# Shaping a minibinder against ADP-ribose pyrophosphatase

The starting design was an 87-residue minibinder that laid a strand and a helix against its target, ADP-ribose pyrophosphatase.

Target sequence: MGGPTIEAVETLYEGWGRYLGVTVRRPDGVRLKREVEDHGGAAGLLAYDPERRTALLVLQLRVAMLLAGGHRDTLEIVAGLIEEDETPEACIRREAMEEAGLAVREIEPVVVMQTMPGISTERIHLYLAAYTLADRSGPGGGVASEAEDITVVELSLRDLADMADRGDLPDAKTMLLLQTLRIRRPDLF

Starting design: MDFTASKEIEMEEEGAKLAIYLESKDGSGVFIIEIYFSRGNYPPSEEDLENLFDEIEALLEEDLTLLEFIRKAAEKYYELKEELLAR

Co-folded model of the target and the binder:
Amino acid sequence: MGGPTIEAVETLYEGWGRYLGVTVRRPDGVRLKREVEDHGGAAGLLAYDPERRTALLVLQLRVAMLLAGGHRDTLEIVAGLIEEDETPEACIRREAMEEAGLAVREIEPVVVMQTMPGISTERIHLYLAAYTLADRSGPGGGVASEAEDITVVELSLRDLADMADRGDLPDAKTMLLLQTLRIRRPDLF
Amino acid sequence: MDFTASKEIEMEEEGAKLAIYLESKDGSGVFIIEIYFSRGNYPPSEEDLENLFDEIEALLEEDLTLLEFIRKAAEKYYELKEELLAR
Repeated sequence: MGGPTIEAVETLYEGWGRYLGVTVRRPDGVRLKREVEDHGGAAGLLAYDPERRTALLVLQLRVAMLLAGGHRDTLEIVAGLIEEDETPEACIRREAMEEAGLAVREIEPVVVMQTMPGISTERIHLYLAAYTLADRSGPGGGVASEAEDITVVELSLRDLADMADRGDLPDAKTMLLLQTLRIRRPDLF
Repeated sequence: MDFTASKEIEMEEEGAKLAIYLESKDGSGVFIIEIYFSRGNYPPSEEDLENLFDEIEALLEEDLTLLEFIRKAAEKYYELKEELLAR
């Protein structure tokens, strides 16, 4: 007996992304309806300097968190949406230059994170990458055509870990990559 | 906050950058906030960025966590951007 199957997908709303009504038929014959948000996939990167023991983060407006009653800005790793015909690796190299002015060399894959599997199709390809001062070759700050106001913040890894321990890094992908780096390279903290 | 602040200002063809260097007074930590203005609409002058730095430096007199400081510093940046658009 096979698993559940998708019988129908209906677009309920289309804007920046799509909001879908999905009919699933279970092997026992029961039909379920679920709502699903779809805006494609993303990539994210925690860039760290193993010599200076720093990391590059960005502070940016998150309308969803503002709407939820939180702060307007969230401190996060570099991340962005994967464009048409773009690989996740190409995406994160582009985003690092645009957001943080960083020329990324070698990247280390960590995980493809399911962001909110209860409601969204989003998966984020997460990477670690070492950088040096020489790799900081651009201005960063985001792309004006995308109305981005991005502040680049370089923090010591110790300060970043202290922030995480205080509950001051609530962004999931940021916490995931920071704690992964702490596990893999505790010597840097 | 027990930090001292210094700045670097870079005025380039495609934009301007304010880098704010914060060093803890006990020598235990350093962090940098980088704010970039693209050349686009109404670019800031060097004096605008010096004034922005002074406003952000003044936040060190408040009893702020590091995250609160970063957020308030960004608010000063947003205020300058709004002022520039109104010129």

The binder's third strand paired with a target strand, with backbone hydrogen bonds running from its Val30, Ile32 and Glu34 to the target's Ser156, Glu154 and Val152. Along that seam, binder Phe31 rested on target Leu155, and binder Glu34 formed a salt bridge with target Arg136. The binder's second helix covered a largely hydrophobic surface, including Leu59, Val153 and Met163, and reached the polar target loops around His71 and Asp149.

Every structure and outcome here is a model's prediction, plausible but never checked by experiment.

## 1. I70W+K81Y

The first mutant, I70W+K81Y, was predicted to bind far worse than the start, and could not be placed reliably on the target. In the binder's second helix, Ile70 had nestled against target Leu59 and Val153, while Lys81 paired with target Asp149. Tryptophan may have been too bulky, and tyrosine gave up the charge, but their shares of the loss could not be separated.

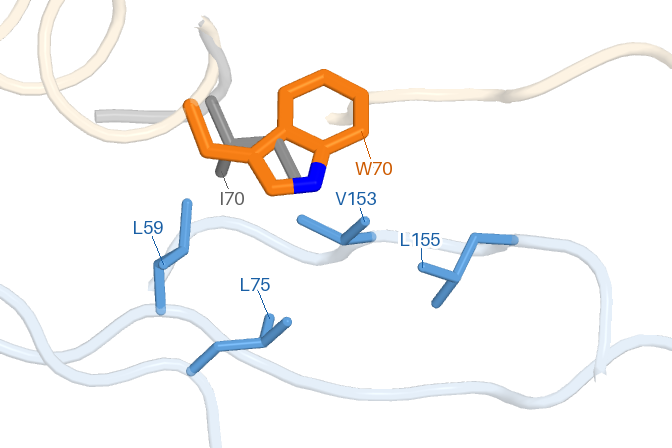
I70W beside target Leu59, Leu75, Val153 and Leu155, with the old side chain gray, the new one orange and target residues blue. Only one of the repeated predictions is pictured each time, with dashes for its possible hydrogen bonds; the text counts only contacts that most of the models share.

## 2. I33F+I70V

With I33F+I70V, predicted binding hardly moved, so the start remained the best design so far. On the binder's pairing strand, Phe33 leaned on target Thr151 and Val153, which isoleucine had only grazed. The shorter Val70 kept target Leu59 but lost Val153. Added packing in one place may have balanced its loss in the other.

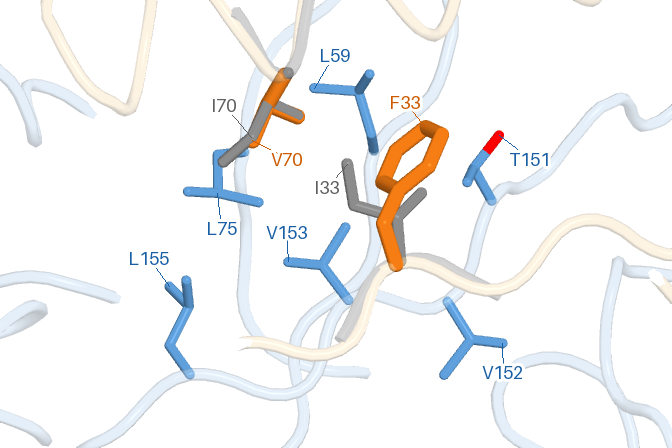
I33F and I70V near target Leu59, Thr151 and Val153.

## 3. L66I+Y78I

L66I+Y78I made no appreciable predicted difference and was set aside. Early in the binder's second helix, Ile66 met target Asp159 and Met163, as leucine had. Farther along, Ile78 touched target Asp149 but gave up tyrosine's packing against Arg72 and Asp73, along with its hydrogen bond to Asp73.

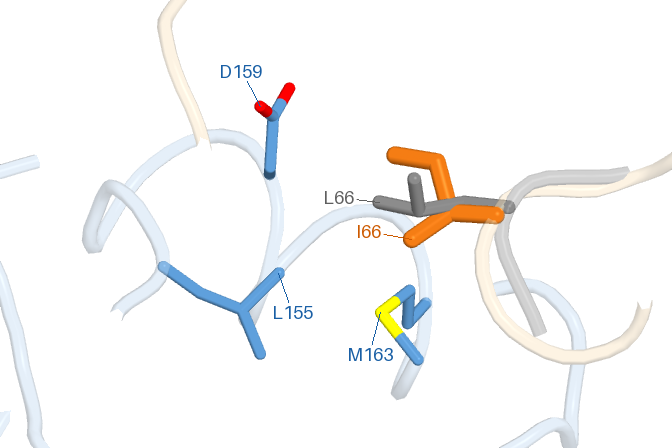
L66I beside target Leu155, Asp159 and Met163.

## 4. L66I

On its own, L66I brought a predicted gain and became the best design so far. Its target partners were still Asp159 and Met163, so the contacts did not explain the improvement, although isoleucine's different branching may have fitted better. The comparison also suggested that Y78I had cancelled this benefit in the previous mutant.

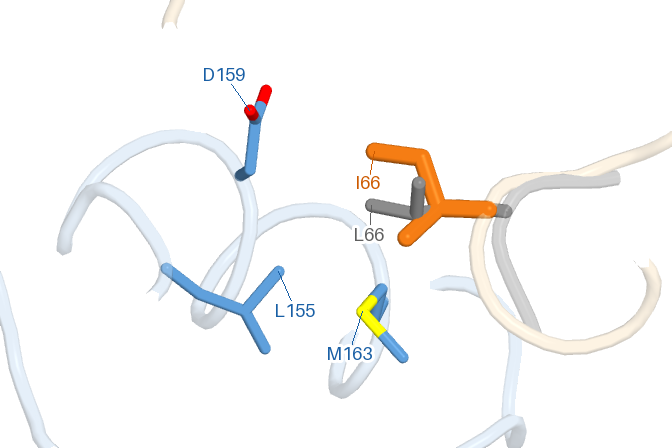
L66I with target Leu155, Asp159 and Met163 around it.

## 5. F3Y+N51D

Adding F3Y+N51D left the prediction about level, and neither mutation was kept. Tyr3, on the binder's first strand, merely brushed target Asp159, where phenylalanine had made no lasting contact. Position 51, in the first helix, stayed clear of the target with either side chain.

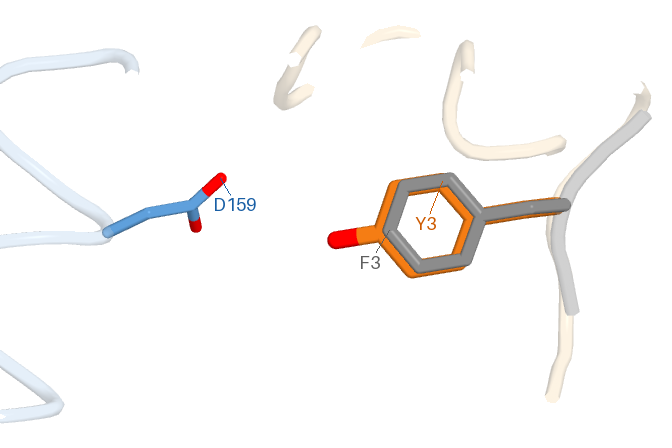
F3Y near target Asp159.

## 6. Y77K

The Y77K mutant was predicted to bind better and was carried forward. Tyr77, in the binder's second helix, had simply lain against target Asp149. Lysine formed a salt bridge with that aspartate and a hydrogen bond to target Thr151. A flexible, positive side chain probably suited this polar spot better than an aromatic ring, even though binder Ile66 lost contact with target Met163.

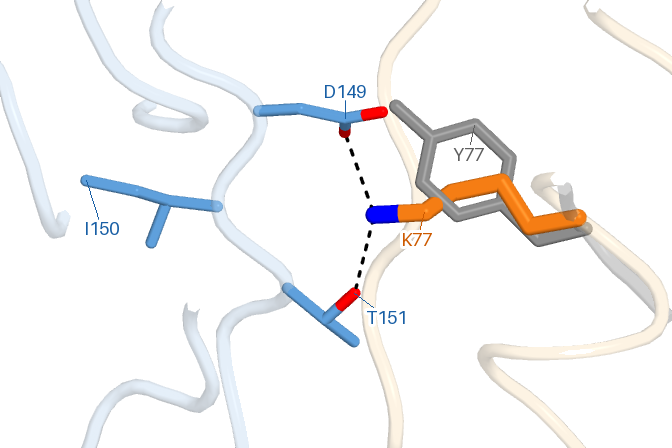
Y77K beside target Asp149, Ile150 and Thr151.

## 7. F31K+Y78Q

F31K+Y78Q gave a predicted loss and was dropped. Binder Lys31 kept phenylalanine's contact with target Leu155 and added a salt bridge to Asp159. Binder Gln78, however, only skimmed target Arg72 and Asp149 and lost tyrosine's hydrogen bond to Asp73. The new charge pair apparently could not make up for removing one or both aromatic rings.

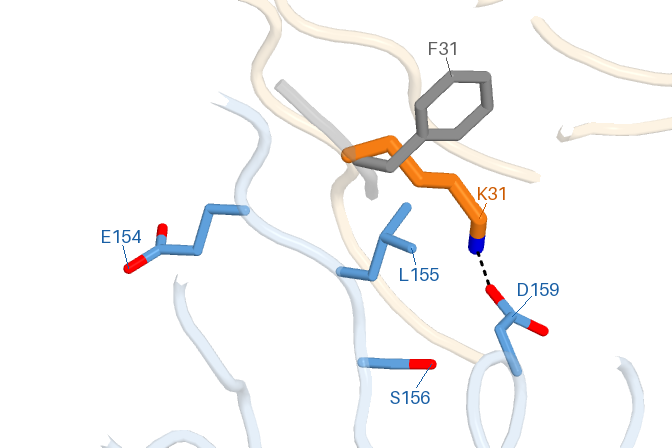
F31K beside target Glu154, Leu155, Ser156 and Asp159.

## 8. F31H+L67R

A large predicted loss followed F31H+L67R, which had no dependable bound arrangement and went no further. Binder Phe31 had covered target Leu155, and Leu67, in the second helix, had sat against target Leu75, Met163 and Asp168. Both mutations put polar groups onto mostly greasy surfaces, so either could have been responsible.

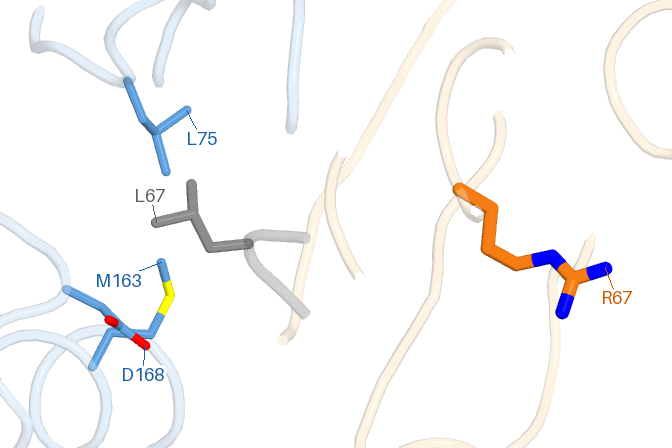
L67R overlaid on the earlier design's pose, with target Leu75, Met163 and Asp168.

## 9. I32Y

I32Y was predicted to bind much worse than the best design so far and was discarded. Like isoleucine, binder Tyr32 lay against target Glu154 and held its backbone hydrogen bond. But it also packed against and hydrogen-bonded to target Arg136, while binder Glu34 lost its salt bridge to that arginine and its packing on Val152. The ring seemed to gain contacts at its neighbour's expense.

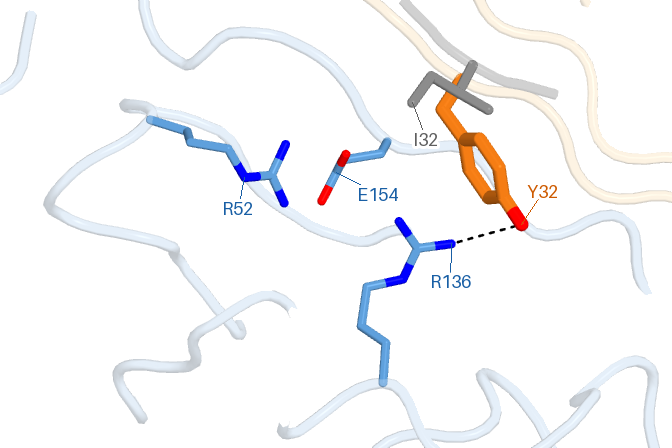
I32Y among target Arg52, Arg136 and Glu154.

## 10. G29S+V30S

G29S+V30S produced a predicted gain, and both serines were retained. At the start of the binder's pairing strand, Ser29 hydrogen-bonded to target Asp159, where glycine had offered no steady contact. Ser30, like valine before it, touched the target only lightly. The new hydrogen bond was a plausible cause, though neither mutation was tried alone.

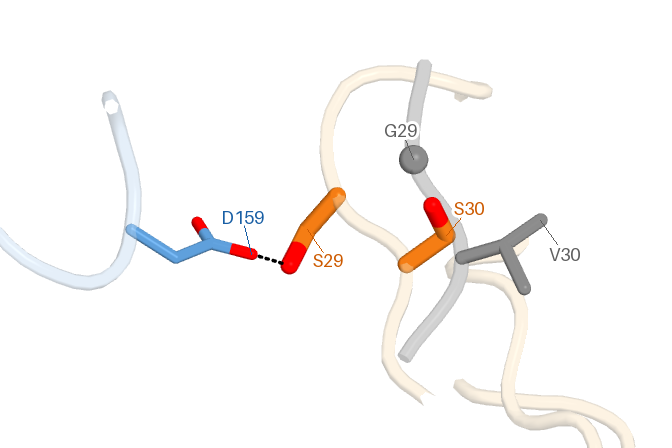
G29S and V30S near target Asp159.

## 11. F31S+K77M

For F31S+K77M, the predicted loss was large, and the pair was rejected. Binder Ser31 still met target Leu155 and hydrogen-bonded to the backbone of Ser156, but offered much less hydrophobic surface than phenylalanine. Binder Met77 lost lysine's salt bridge to target Asp149 and hydrogen bond to Thr151. Binder Arg71 also released the backbone of target Asp73. Any of these changes may have contributed.

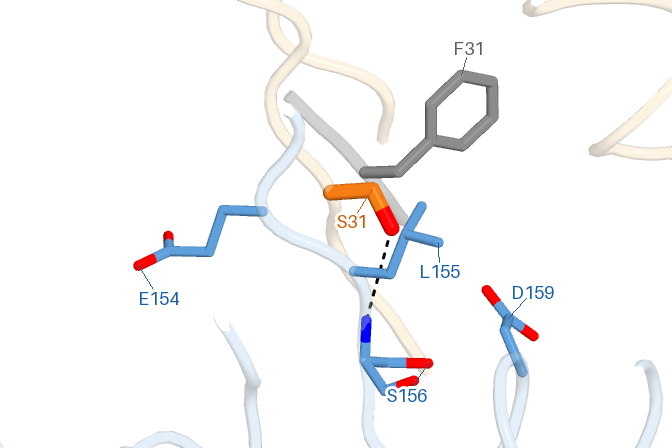
F31S beside target Glu154, Leu155, Ser156 and Asp159.

## 12. I32T

The I32T mutant was predicted to bind far worse, with no trustworthy placement on the target, so isoleucine stayed. Binder Ile32 had paired with the backbone of target Glu154, which threonine could in principle also do. Taken with I32Y, this suggested that the middle of the strand needed a compact, fully hydrophobic side chain.

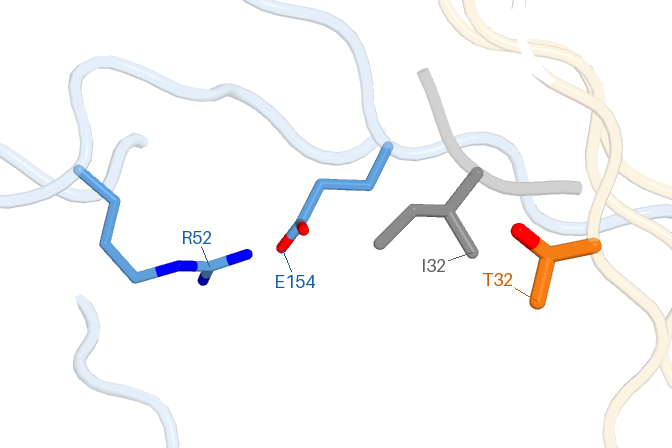
I32T overlaid on the earlier design's pose, with target Arg52 and Glu154.

## 13. G15V+I35F

G15V+I35F was predicted to bind better, making it the best design so far. Val15, on the binder's second strand, reached target Pro139, which glycine had not. On the pairing strand, Phe35 settled onto target Thr151, which isoleucine had scarcely reached. Neighbouring Tyr36 also gained contact with target Gly140, Gly141 and Val152. Broader packing probably helped, though the credit belonged to the pair.

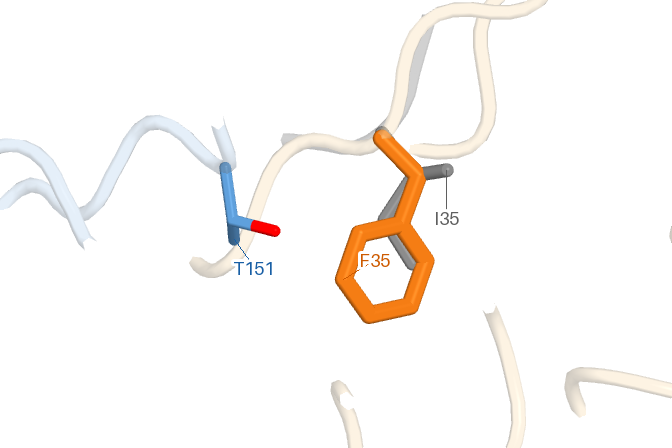
I35F beside target Thr151.

## 14. E61D+K77R

Predicted binding was essentially unchanged by E61D+K77R, which was not adopted. Binder Arg77 preserved the salt bridge to target Asp149, trading lysine's hydrogen bond with Thr151 for packing against the aspartate. Position 61, in the binder's first helix, had no lasting target contact before or after.

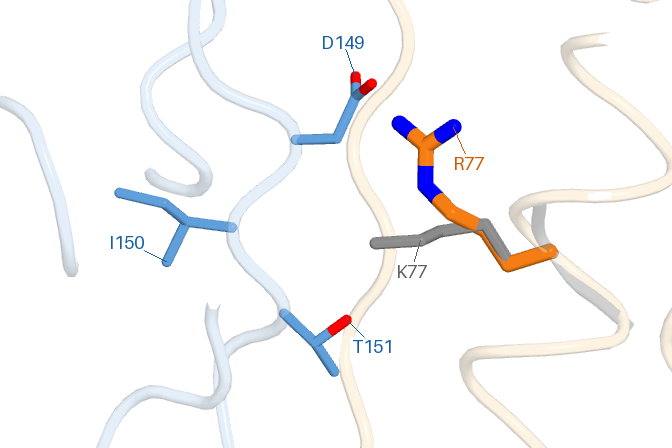
K77R beside target Asp149, Ile150 and Thr151.

## 15. K77N

K77N came out about even in predicted binding, and lysine was kept. Binder Asn77 made only glancing contact with target Asp149 and Thr151, without the salt bridge or hydrogen bond. The contacts did not explain this tolerance. Perhaps the earlier gain from Y77K owed as much to removing tyrosine as to adding charge.

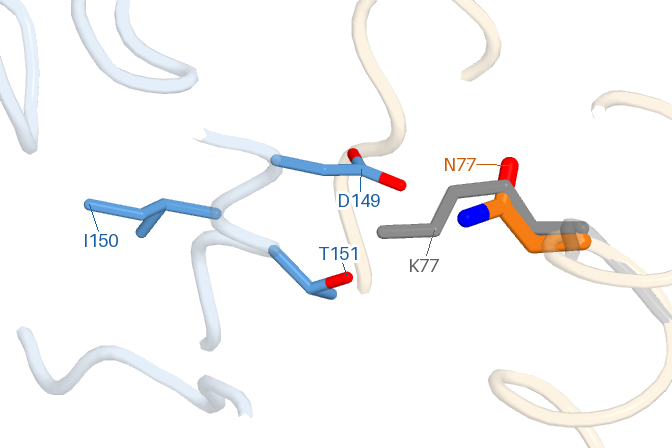
K77N near target Asp149, Ile150 and Thr151.

## 16. I33V+R71M

I33V+R71M brought neither a predicted gain nor a loss and was left behind. Binder Val33, like isoleucine, only grazed target Thr151 and Val152. In the binder's second helix, Met71 lost arginine's hydrogen bond to target His71 but still lay against it, suggesting that packing was enough there.

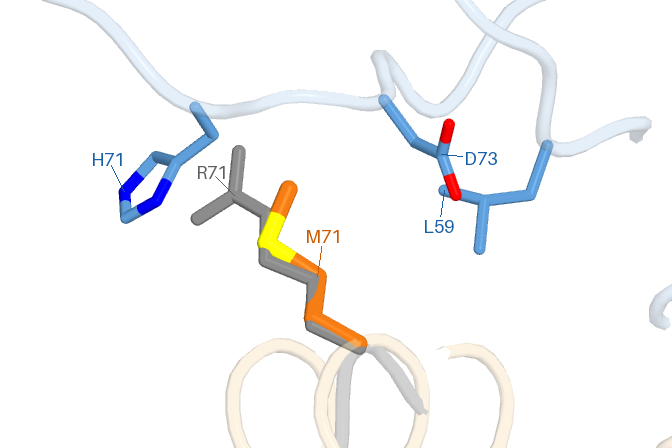
R71M among target Leu59, His71 and Asp73.

## What this target wanted

The best design overall carried G15V+G29S+V30S+I35F+L66I+Y77K. It was predicted to bind far better than the start, with a confidently modelled interface.

Final design: MDFTASKEIEMEEEVAKLAIYLESKDGSSSFIIEFYFSRGNYPPSEEDLENLFDEIEALLEEDLTILEFIRKAAEKKYELKEELLAR

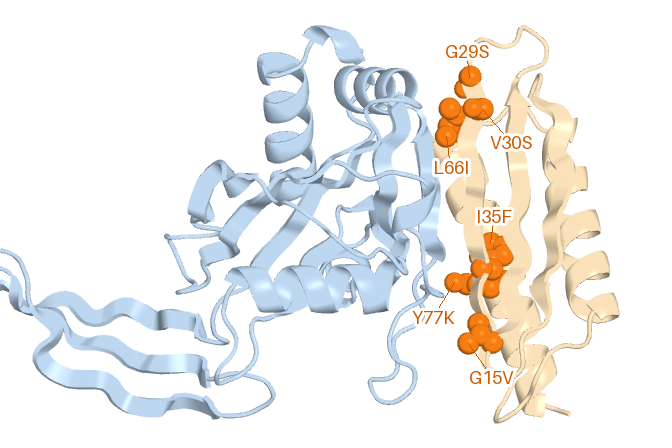
The final complex, with the target pale blue, the binder pale orange and side chains that differ from the start as orange spheres.

The predictions favored a binder strand paired with target Val152 and Glu154, with Ile32 at its centre, Phe31 over target Leu155 and Glu34 free to reach target Arg136. They also favored serines at binder positions 29 and 30, near target Asp159, and broader packing from Val15, Phe35 and Tyr36 around target Pro139 and Thr151.

On the binder's helix, they favored medium-sized hydrophobic residues, Ile66, Leu67 and Ile70, with Tyr78 against target Arg72 and Asp73 and Lys81 paired with target Asp149. Binder position 77 did about equally well with lysine, arginine or asparagine.

The clearest things to avoid were tyrosine and threonine at binder position 32. Paired mutations also argued, less directly, against polar residues at 31 or 67, a bulky ring at 70, and giving up Tyr78 or Lys81. An extra hydrogen bond or salt bridge was no guarantee of a predicted gain when existing packing was sacrificed.